Editing a minibinder against methylated-DNA--protein-cysteine methyltransferase

The target was methylated-DNA--protein-cysteine methyltransferase from Peptostreptococcaceae.

Target sequence: MKKFYIYYFNDINRYVTIVDEDSYIISIEFDKINYNFNYEESEAICALKKELDKYFAGELKEFKTKYKLKNLTEFQMKVLKEVEKVKYGEHISYNDIAKAIGNPKSDRAVGNAVGKNPLPIIVPCHRIIRKDKKLGGYTGGTDIKIKLVEIEDILISN

Starting binder sequence: MKFSLKEVRLRIEGFKFGLTAAREGDDVILLIRIRNPKQDVMRMVRVSKPSEAYEAMEEILREASEKAGLSEEIKEKLRVLFSELVEEVINS

Predicted structure:
């Protein structure tokens, strides 16, 4: 059974909609989305909210949130599994992911897959930086990515 | 779309500072972070015109400096550096 709840995060000046299915977080959106299923702050949603508060305060470096990556192609899943491995304060390039999945010329496709991450922040796509150390794109806005990389002390230059 | 990002990090008198200026099209994003062992102050603003960047910079610099309890001397050092970053991105 799916449940969703909407919060406003002053840290990023955004409404955030979080979706839970059977106690697993399945979606985080940087927008106010009114779904047609239960509007309810489930235990899983509440636990994630508390972790996000600590994360934005610089007090949390690892999420214990239980989540599931759903409705992804095999390629997208391979990409996001590599994203999951990138630890707090570290970064890799889109090219590094392309190489890791055995498809070294696929950086554009990797970028598209990273951009379709349904679970930003907890699946840390903000830690994927262009090989030339430029920020790259971010779903929800580059200001959010700038904030996240700053929280984690990831250095980026033009 | 045109994108530029410049940042500086420094330490003064037990504080750790992070200054970021970025430009995306005509939008300017500014971020300041001030840390010591007891506090972590961060302010970010997005303005839709490069001409608004210096006023926005002054606002978040003032707010963050007041919250962190910075001396005027340190605030002025930050202003000089932040202004340089802003200049670099609005002229990129």
């Amino acid at each position: 059974m799916k449940k969703f709840y909407i919060y406003y995060f002053n840290d990023i000046n955004r409404y955030v909609t979080i979706v839970d299915e059977d106690s697993y977080i399945i979606s985080i959106e940087f927008d106010k989305i009114n779904y047609n299923f239960n509007y309810e702050e489930s235990e899983a949603i509440c636990a994630l909210k508390k972790e996000l508060d600590k994360y934005f305060a610089g007090e949390l470096k690892e999420f214990k949130t239980k989540y599931k990556l759903k409705n992804l192609t095999e390629f997208q899943m391979k990409v996001l599994k590599e994203v999951e491995k990138v630890k707090y304060g570290e970064h890799i390039s889109y090219n590094d992911i392309a190489k890791a999945i055995g498809n070294p010329k696929s950086d554009r496709a990797v970028g598209n897959a990273v951009g379709k991450n349904p679970l930003p922040i907890i699946v840390p796509c903000h830690r994927i930086i262009r090989k030339d150390k430029k920020l790259g794109g971010y779903t929800g806005g580059t200001d959010i990515k700038i904030k996240l990389v700053e929280i984690e002390d990831i250095l980026i230059s033009n | 779309m045109k994108f530029s990002l410049k940042e500086v990090r420094l330490r003064i008198e037990g504080f750790k500072f992070g200054l970021t200026a970025a430009r995306e099209g005509d939008d300017v994003i500014l971020l300041i972070r001030i840390r010591n062992p007891k506090q972590d102050v961060m302010r970010m603003v997005r303005v839709s015109k490069p001409s608004e960047a210096y006023e926005a910079m002054e606002e978040i610099l003032r707010e963050a400096s007041e919250k962190a309890g910075l001396s005027e001397e340190i605030k002025e050092k930050l202003r000089v550096l932040f202004s340089e970053l802003v200049e670099e991105v609005i002229n990129s």

Every structure and outcome here came from computed predictions of the complex, and none was measured.

The first variant, R9N+K16Y+R46W, was computed to be strongly negative for binding compared with the starting design, which remained the running best. Binder Arg9 had formed salt bridges with target Glu150 and Asp153, and binder Arg46 with target Asp143, while binder Lys16 had no steady contact. The variant could not be placed reliably, so its contacts were unknown, but removing positive charges from beside these acids was a plausible cause.

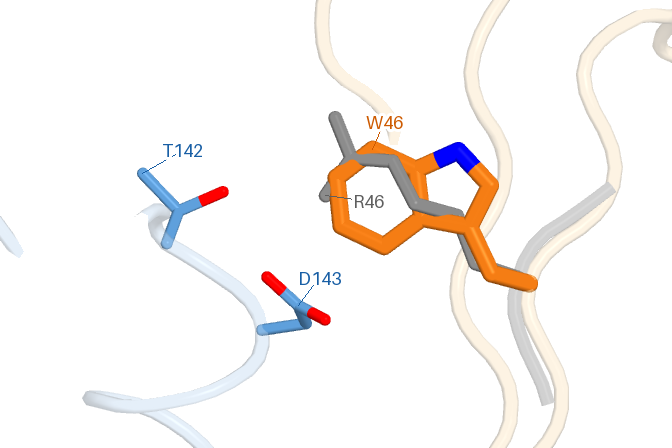
R46W near target Thr142 and Asp143, overlaid on the earlier design's pose, with the old side chain gray, the new one orange and target residues blue. Here and below, any dashes link polar atoms that lie close in one sampled model; the text follows the consensus of the predictions, so the two can differ.

Versus the running best, A22L+M42Y was predicted to be a much weaker binder. Binder Ala22 had only grazed target Ile146, and binder Met42 had rested against target Lys147 and Glu150. No dependable complex emerged. Both edits added bulk, which may have kept the binder's strands from settling against the target helix.

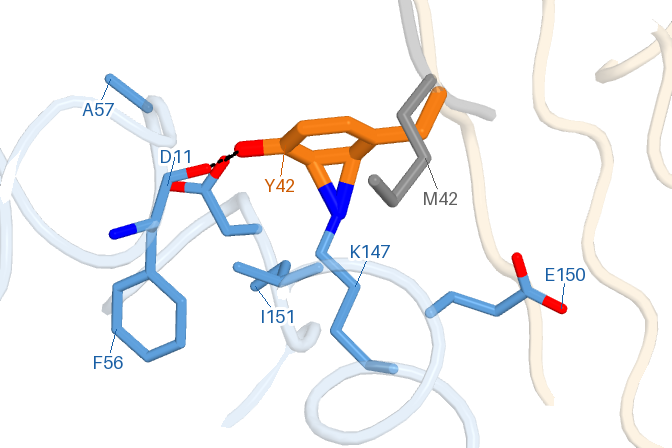
M42Y with target Asp11, Phe56, Ala57, Lys147, Glu150 and Ile151.

The K16R+I29L+L31K variant showed far poorer predicted binding. In the binder's third strand, Ile29 had lain against target Asp143 and Ile146, and Leu31 against target Lys147 and Glu150. Even charged residues have hydrocarbon stems that a leucine can cover. The new arrangement was uncertain, but a lysine here might have given up that packing and repelled target Lys147.

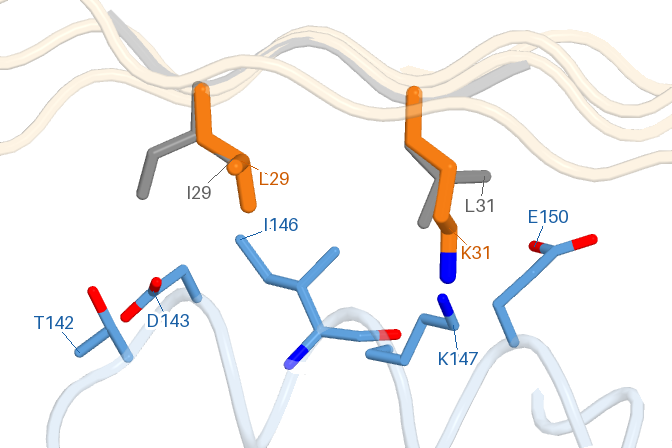
L31K and I29L overlaid on the earlier pose, with target Asp143, Ile146, Lys147 and Glu150.

Per the model, L5Y+L31K greatly impaired recognition of the target. Leu5, in the binder's first strand, had nestled against target Ile146 and Ile156 and shared a backbone hydrogen bond with target Asn158. Tyrosine may have been too large there, although no trustworthy structure showed this. The recurrence of L31K made it a suspect too.

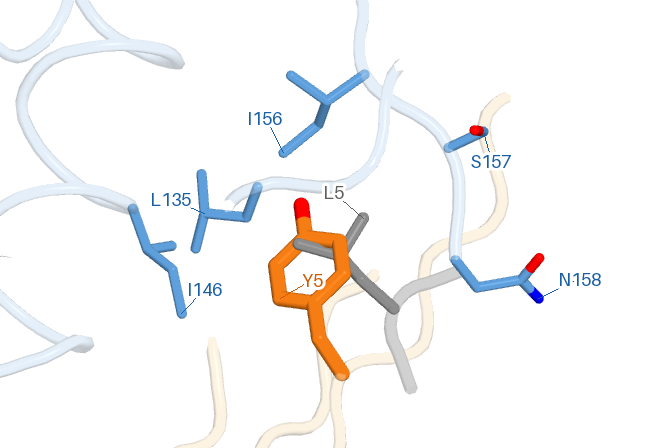
L5Y with target Leu135, Ile146, Ile156, Ser157 and Asn158.

Computed against the running best, E7G+K16G+A22I was strongly negative for binding. Binder Glu7 had touched target Ile156 and hydrogen-bonded to its backbone, while sitting near the like charge of target Glu150. Any relief from removing that charge was evidently outweighed, and the variant found no clear placement. The flexible glycines could have loosened the binder's strands, or Ile22 could have crowded target Ile146.

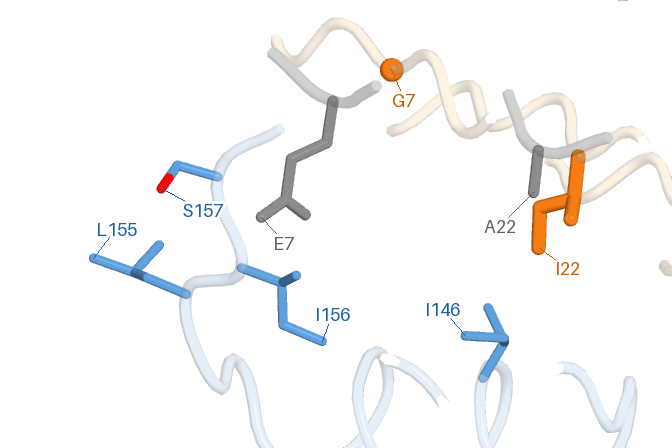
E7G and A22I with target Ile146, Leu155, Ile156 and Ser157.

The K6P+R35K+M44K variant was expected to bind much more weakly than the running best. Binder Lys6 had brushed target Asn158, Arg35 had paired with target Asp153, and Met44 had covered target Asp143 and Lys147. The new contacts were unresolved. Proline lacks a backbone amide hydrogen and may have disturbed the first strand, while Lys44 introduced charge at a packing site.

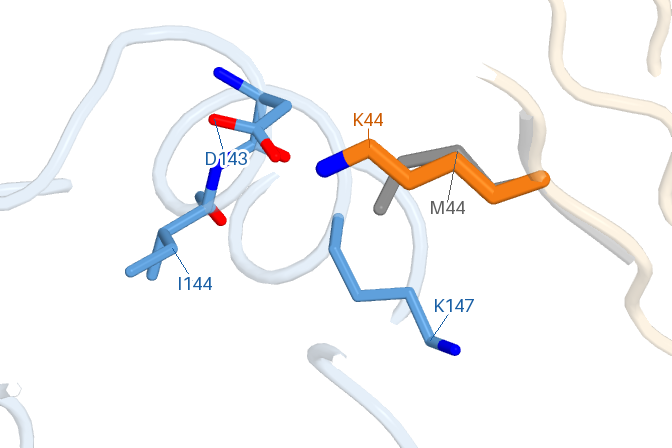
M44K overlaid on the earlier pose, with target Asp143, Ile144 and Lys147.

The G18S+E88Q variant showed better predicted binding and became the running best. Gly18, in the binder's second strand, had scarcely reached target Glu150, whereas serine formed a hydrogen bond to it. Binder Arg35 also gained a salt bridge to that glutamate. Position 88, in the binder's second helix, had no steady target contact before or after. The small hydroxyl group therefore seemed the likelier contributor, though the edits were not tested apart.

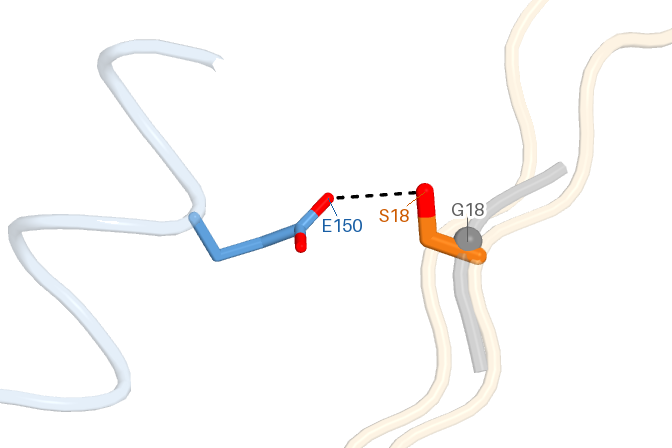
G18S with target Glu150.

Per the model, E7S+F17V+E87S greatly enhanced recognition of the target, and these edits joined G18S+E88Q in the running best. Binder Ser7 only skimmed target Ile156, giving up the glutamate's packing and hydrogen bond, but it no longer held a negative charge near target Glu150. Binder Arg35 lost its recent bridge to that residue, and binder positions 17 and 87 had no steady contact in either form. Relief of repulsion may thus have been worth more than the lost contacts, although indirect effects of F17V or E87S could not be excluded.

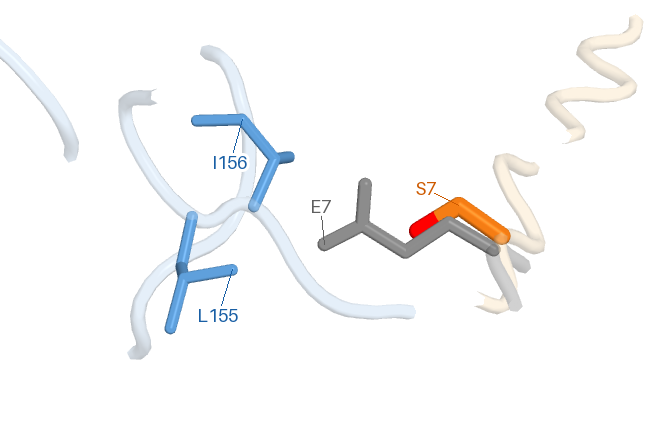
E7S with target Leu155 and Ile156.

Against this new running best, L31P+R33P was computed to be strongly negative for binding. Binder Arg33 had formed salt bridges with target Glu150 and Asp153 and a hydrogen bond to the Glu150 backbone. The variant, which lacked a credible pose, removed both this arginine and the nearby Leu31 side chain. Two prolines probably distorted the third strand as well.

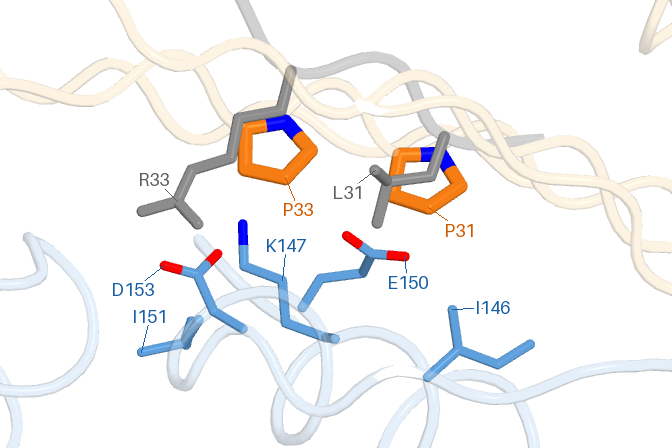
R33P and L31P with target Ile146, Lys147, Glu150, Ile151 and Asp153.

Versus the running best, F3I+R9Q+T20H was modelled as a far weaker binder. Binder Ile3 kept the phenylalanine's contact with target Thr142 but lost target Leu135. Binder Gln9 merely brushed target Glu150 and Leu155, without the arginine's salt bridges or its hydrogen bond to the backbone of target Ile154. Binder Ile29 also lost its packing against target Ile146.

There were gains too. Where binder Thr20 had made only light contact, histidine lay against target Ile146 and Ile156 and hydrogen-bonded to Glu150. Binder Ser7 gained a backbone hydrogen bond to target Asn158, and binder Lys16 and Arg35 bridged to target Asp153 and Glu150, respectively. These additions apparently could not replace what had been removed.

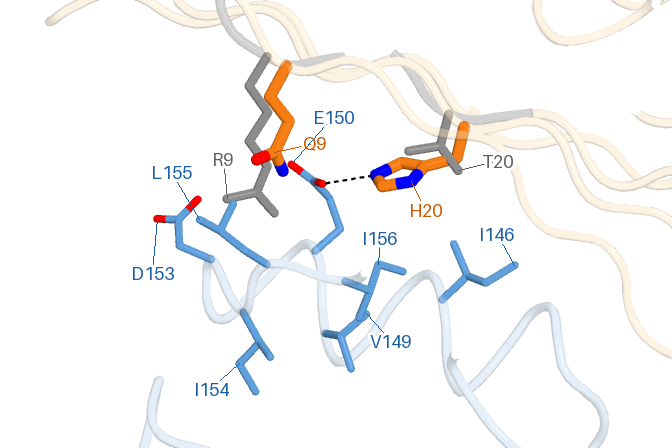
R9Q and T20H with target Ile146, Glu150, Asp153, Ile154, Leu155 and Ile156.

The F3M+K16M+R35P variant showed much poorer computed binding. Binder Met3 preserved the packing against target Leu135 and Thr142. However, binder Met16 lost the lysine's faint contact with target Asp153, and Pro35 lost the arginine's salt bridge to it. Less positive charge around that aspartate, or proline strain in the strand, could have explained the drop.

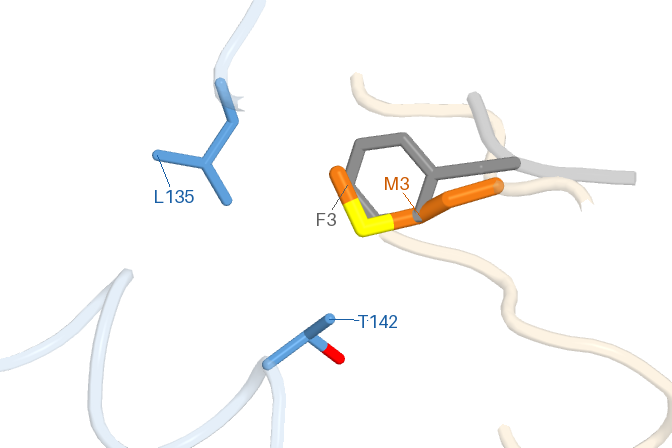
F3M with target Leu135 and Thr142.

According to the model, S18R+M44K+R46N severely impaired recognition and left the binder's position uncertain. Arginine may have been too long for the spot where binder Ser18 bonded to target Glu150, despite its complementary charge. In the binder's fourth strand, Met44 and Arg46 had both leaned on target Asp143. Asn46 removed a like charge near target Arg14, but could not sustain the salt bridge to that aspartate.

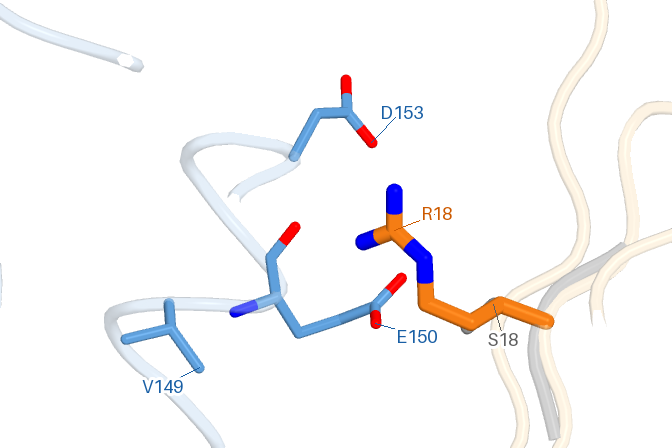
S18R overlaid on the earlier pose, with target Val149, Glu150 and Asp153.

Computed against the running best, L31R+R35G was heavily negative for binding, with no reliable complex to inspect. As with L31K, a positive side chain replaced the binder leucine beside target Lys147, again suggesting a preference for a nonpolar residue. Glycine also removed the binder's Arg35 bridge to target Asp153, so either edit could have been responsible.

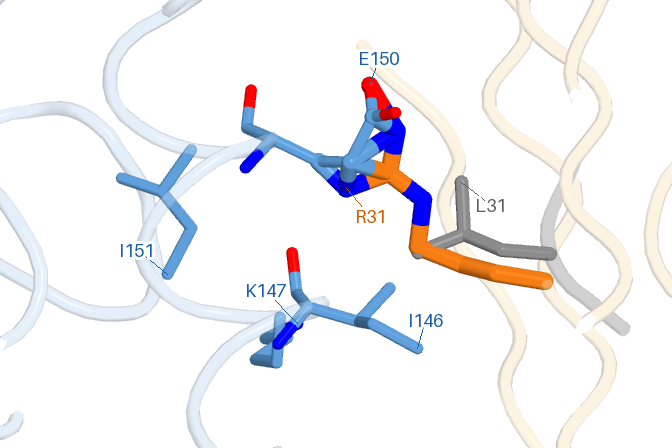
L31R with target Ile146, Lys147, Glu150 and Ile151.

The R9L+E24D+R35E variant was predicted to bind far more weakly than the running best. Binder Glu24 had touched and hydrogen-bonded to target Thr142, which the shorter aspartate might not reach. The geometry was unresolved, but charge offered another explanation: two binder arginines facing target Asp153 were gone, one replaced by an acid likely to repel it.

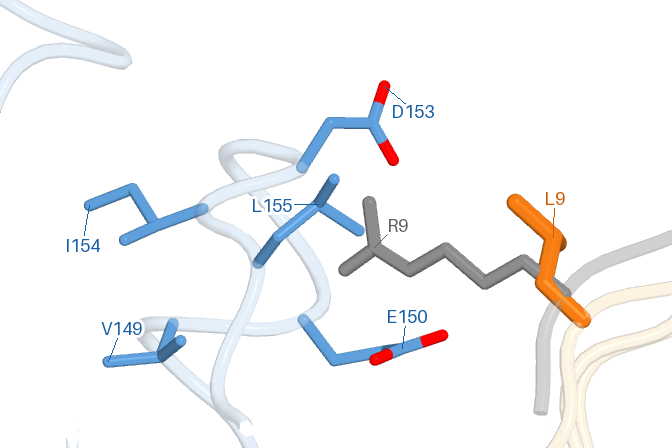
R9L with target Val149, Glu150, Asp153, Ile154 and Leu155.

The L5A+K6Q+M42Y variant showed much poorer modelled binding and no convincing placement. Alanine at binder position 5 offered little to fill the space by target Ile146 and Ile156, while binder Lys6 had been peripheral. Binder Met42 had fitted against target Lys147, Glu150 and Ile151. A second setback involving M42Y hinted that a rigid ring suited this surface less well than flexible methionine.

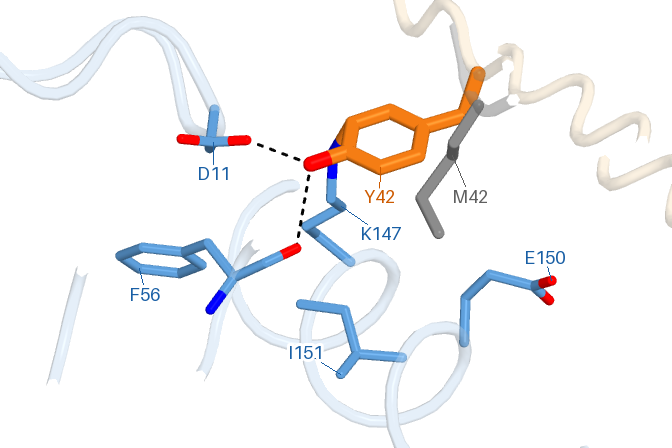
M42Y with target Asp11, Phe56, Lys147, Glu150 and Ile151.

Per the model, R9K+L31Y+R46H sharply impaired recognition, and the new contacts could not be established. Lysine kept the charge of binder Arg9 but lacked its broad guanidinium group, which can engage several partners at once. Binder Tyr31 added bulk by target Lys147 and Glu150, and the mostly neutral His46 was unlikely to keep the salt bridge to target Asp143.

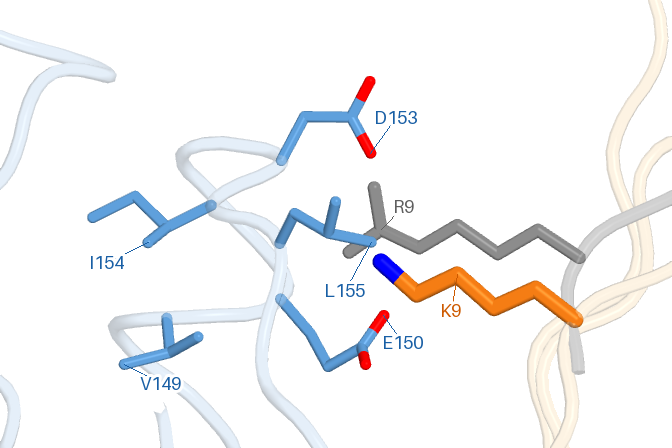
R9K with target Val149, Glu150, Asp153, Ile154 and Leu155.

Compared with the running best, F3I+I29H+R33K was computed to be strongly negative for binding. No dependable structure showed why. Binder Ile3 had earlier failed to reach target Leu135, His29 put a polar ring where isoleucine had met target Ile146, and Lys33 may not have reproduced the arginine's network with target Glu150 and Asp153.

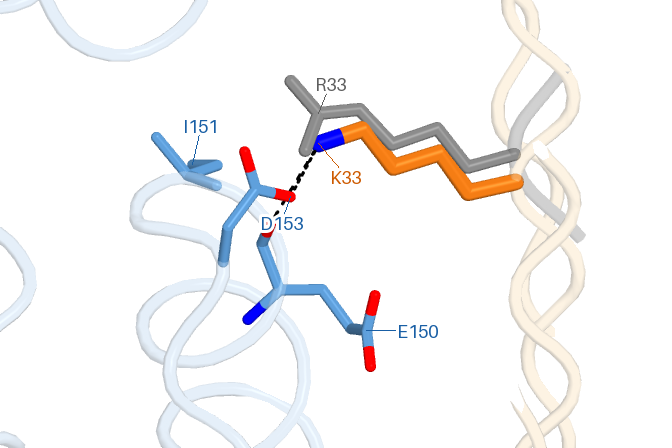
R33K with target Glu150, Ile151 and Asp153.

Versus the running best, R33L+R46H was predicted to be a much weaker binder. Binder Leu33 could form no salt bridges with target Glu150 and Asp153, and His46 was a doubtful partner for target Asp143. The binding mode was again uncertain, but losing charge pairing at both ends of the target helix was a reasonable explanation.

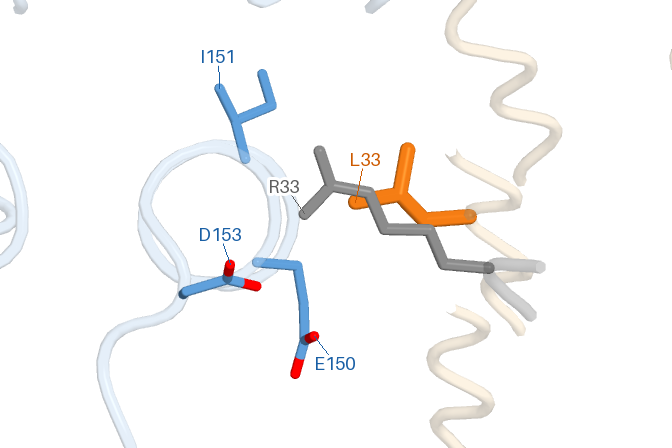
R33L with target Glu150, Ile151 and Asp153.

The best design overall carried E7S+F17V+G18S+E87S+E88Q. It was predicted to bind far better than the starting design, with a confidently modelled interface.

Final binder sequence: MKFSLKSVRLRIEGFKVSLTAAREGDDVILLIRIRNPKQDVMRMVRVSKPSEAYEAMEEILREASEKAGLSEEIKEKLRVLFSELVSQVINS

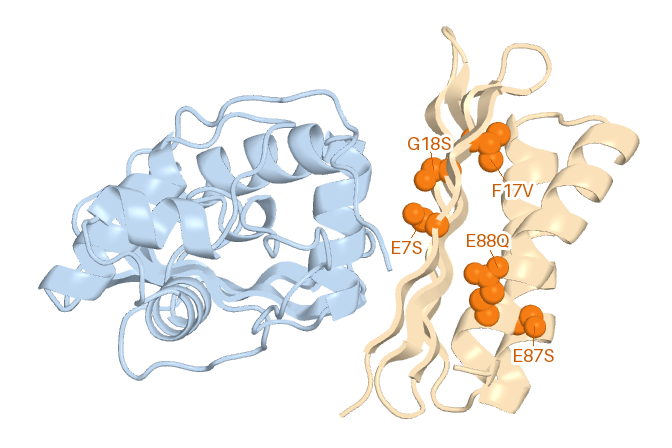
The whole final complex, with the target pale blue, the binder pale orange and the side chains that differ from the start as orange spheres.

The predictions favored a binder whose strands met the target's acids with arginines: Arg9 and Arg33 for target Glu150 and Asp153, Arg35 for target Asp153, and Arg46 for target Asp143. Near target Glu150 they favored small, neutral side chains, with binder Ser18 supplying a hydrogen bond and Ser7 avoiding a like charge. Binder Glu24 added a hydrogen bond to target Thr142.

The favored packing came from nonpolar binder residues: Phe3 against target Leu135 and Thr142, Leu5 against target Ile146 and Ile156, and Ile29, Leu31, Met42 and Met44 along the target helix from Asp143 to Ile151.

The predictions disfavored variants that replaced the interface arginines, even with lysine, put charge or a very different size at the packing positions, or introduced proline or glycine into the strands. Because every variant combined edits, these preferences remained inferences about the individual positions.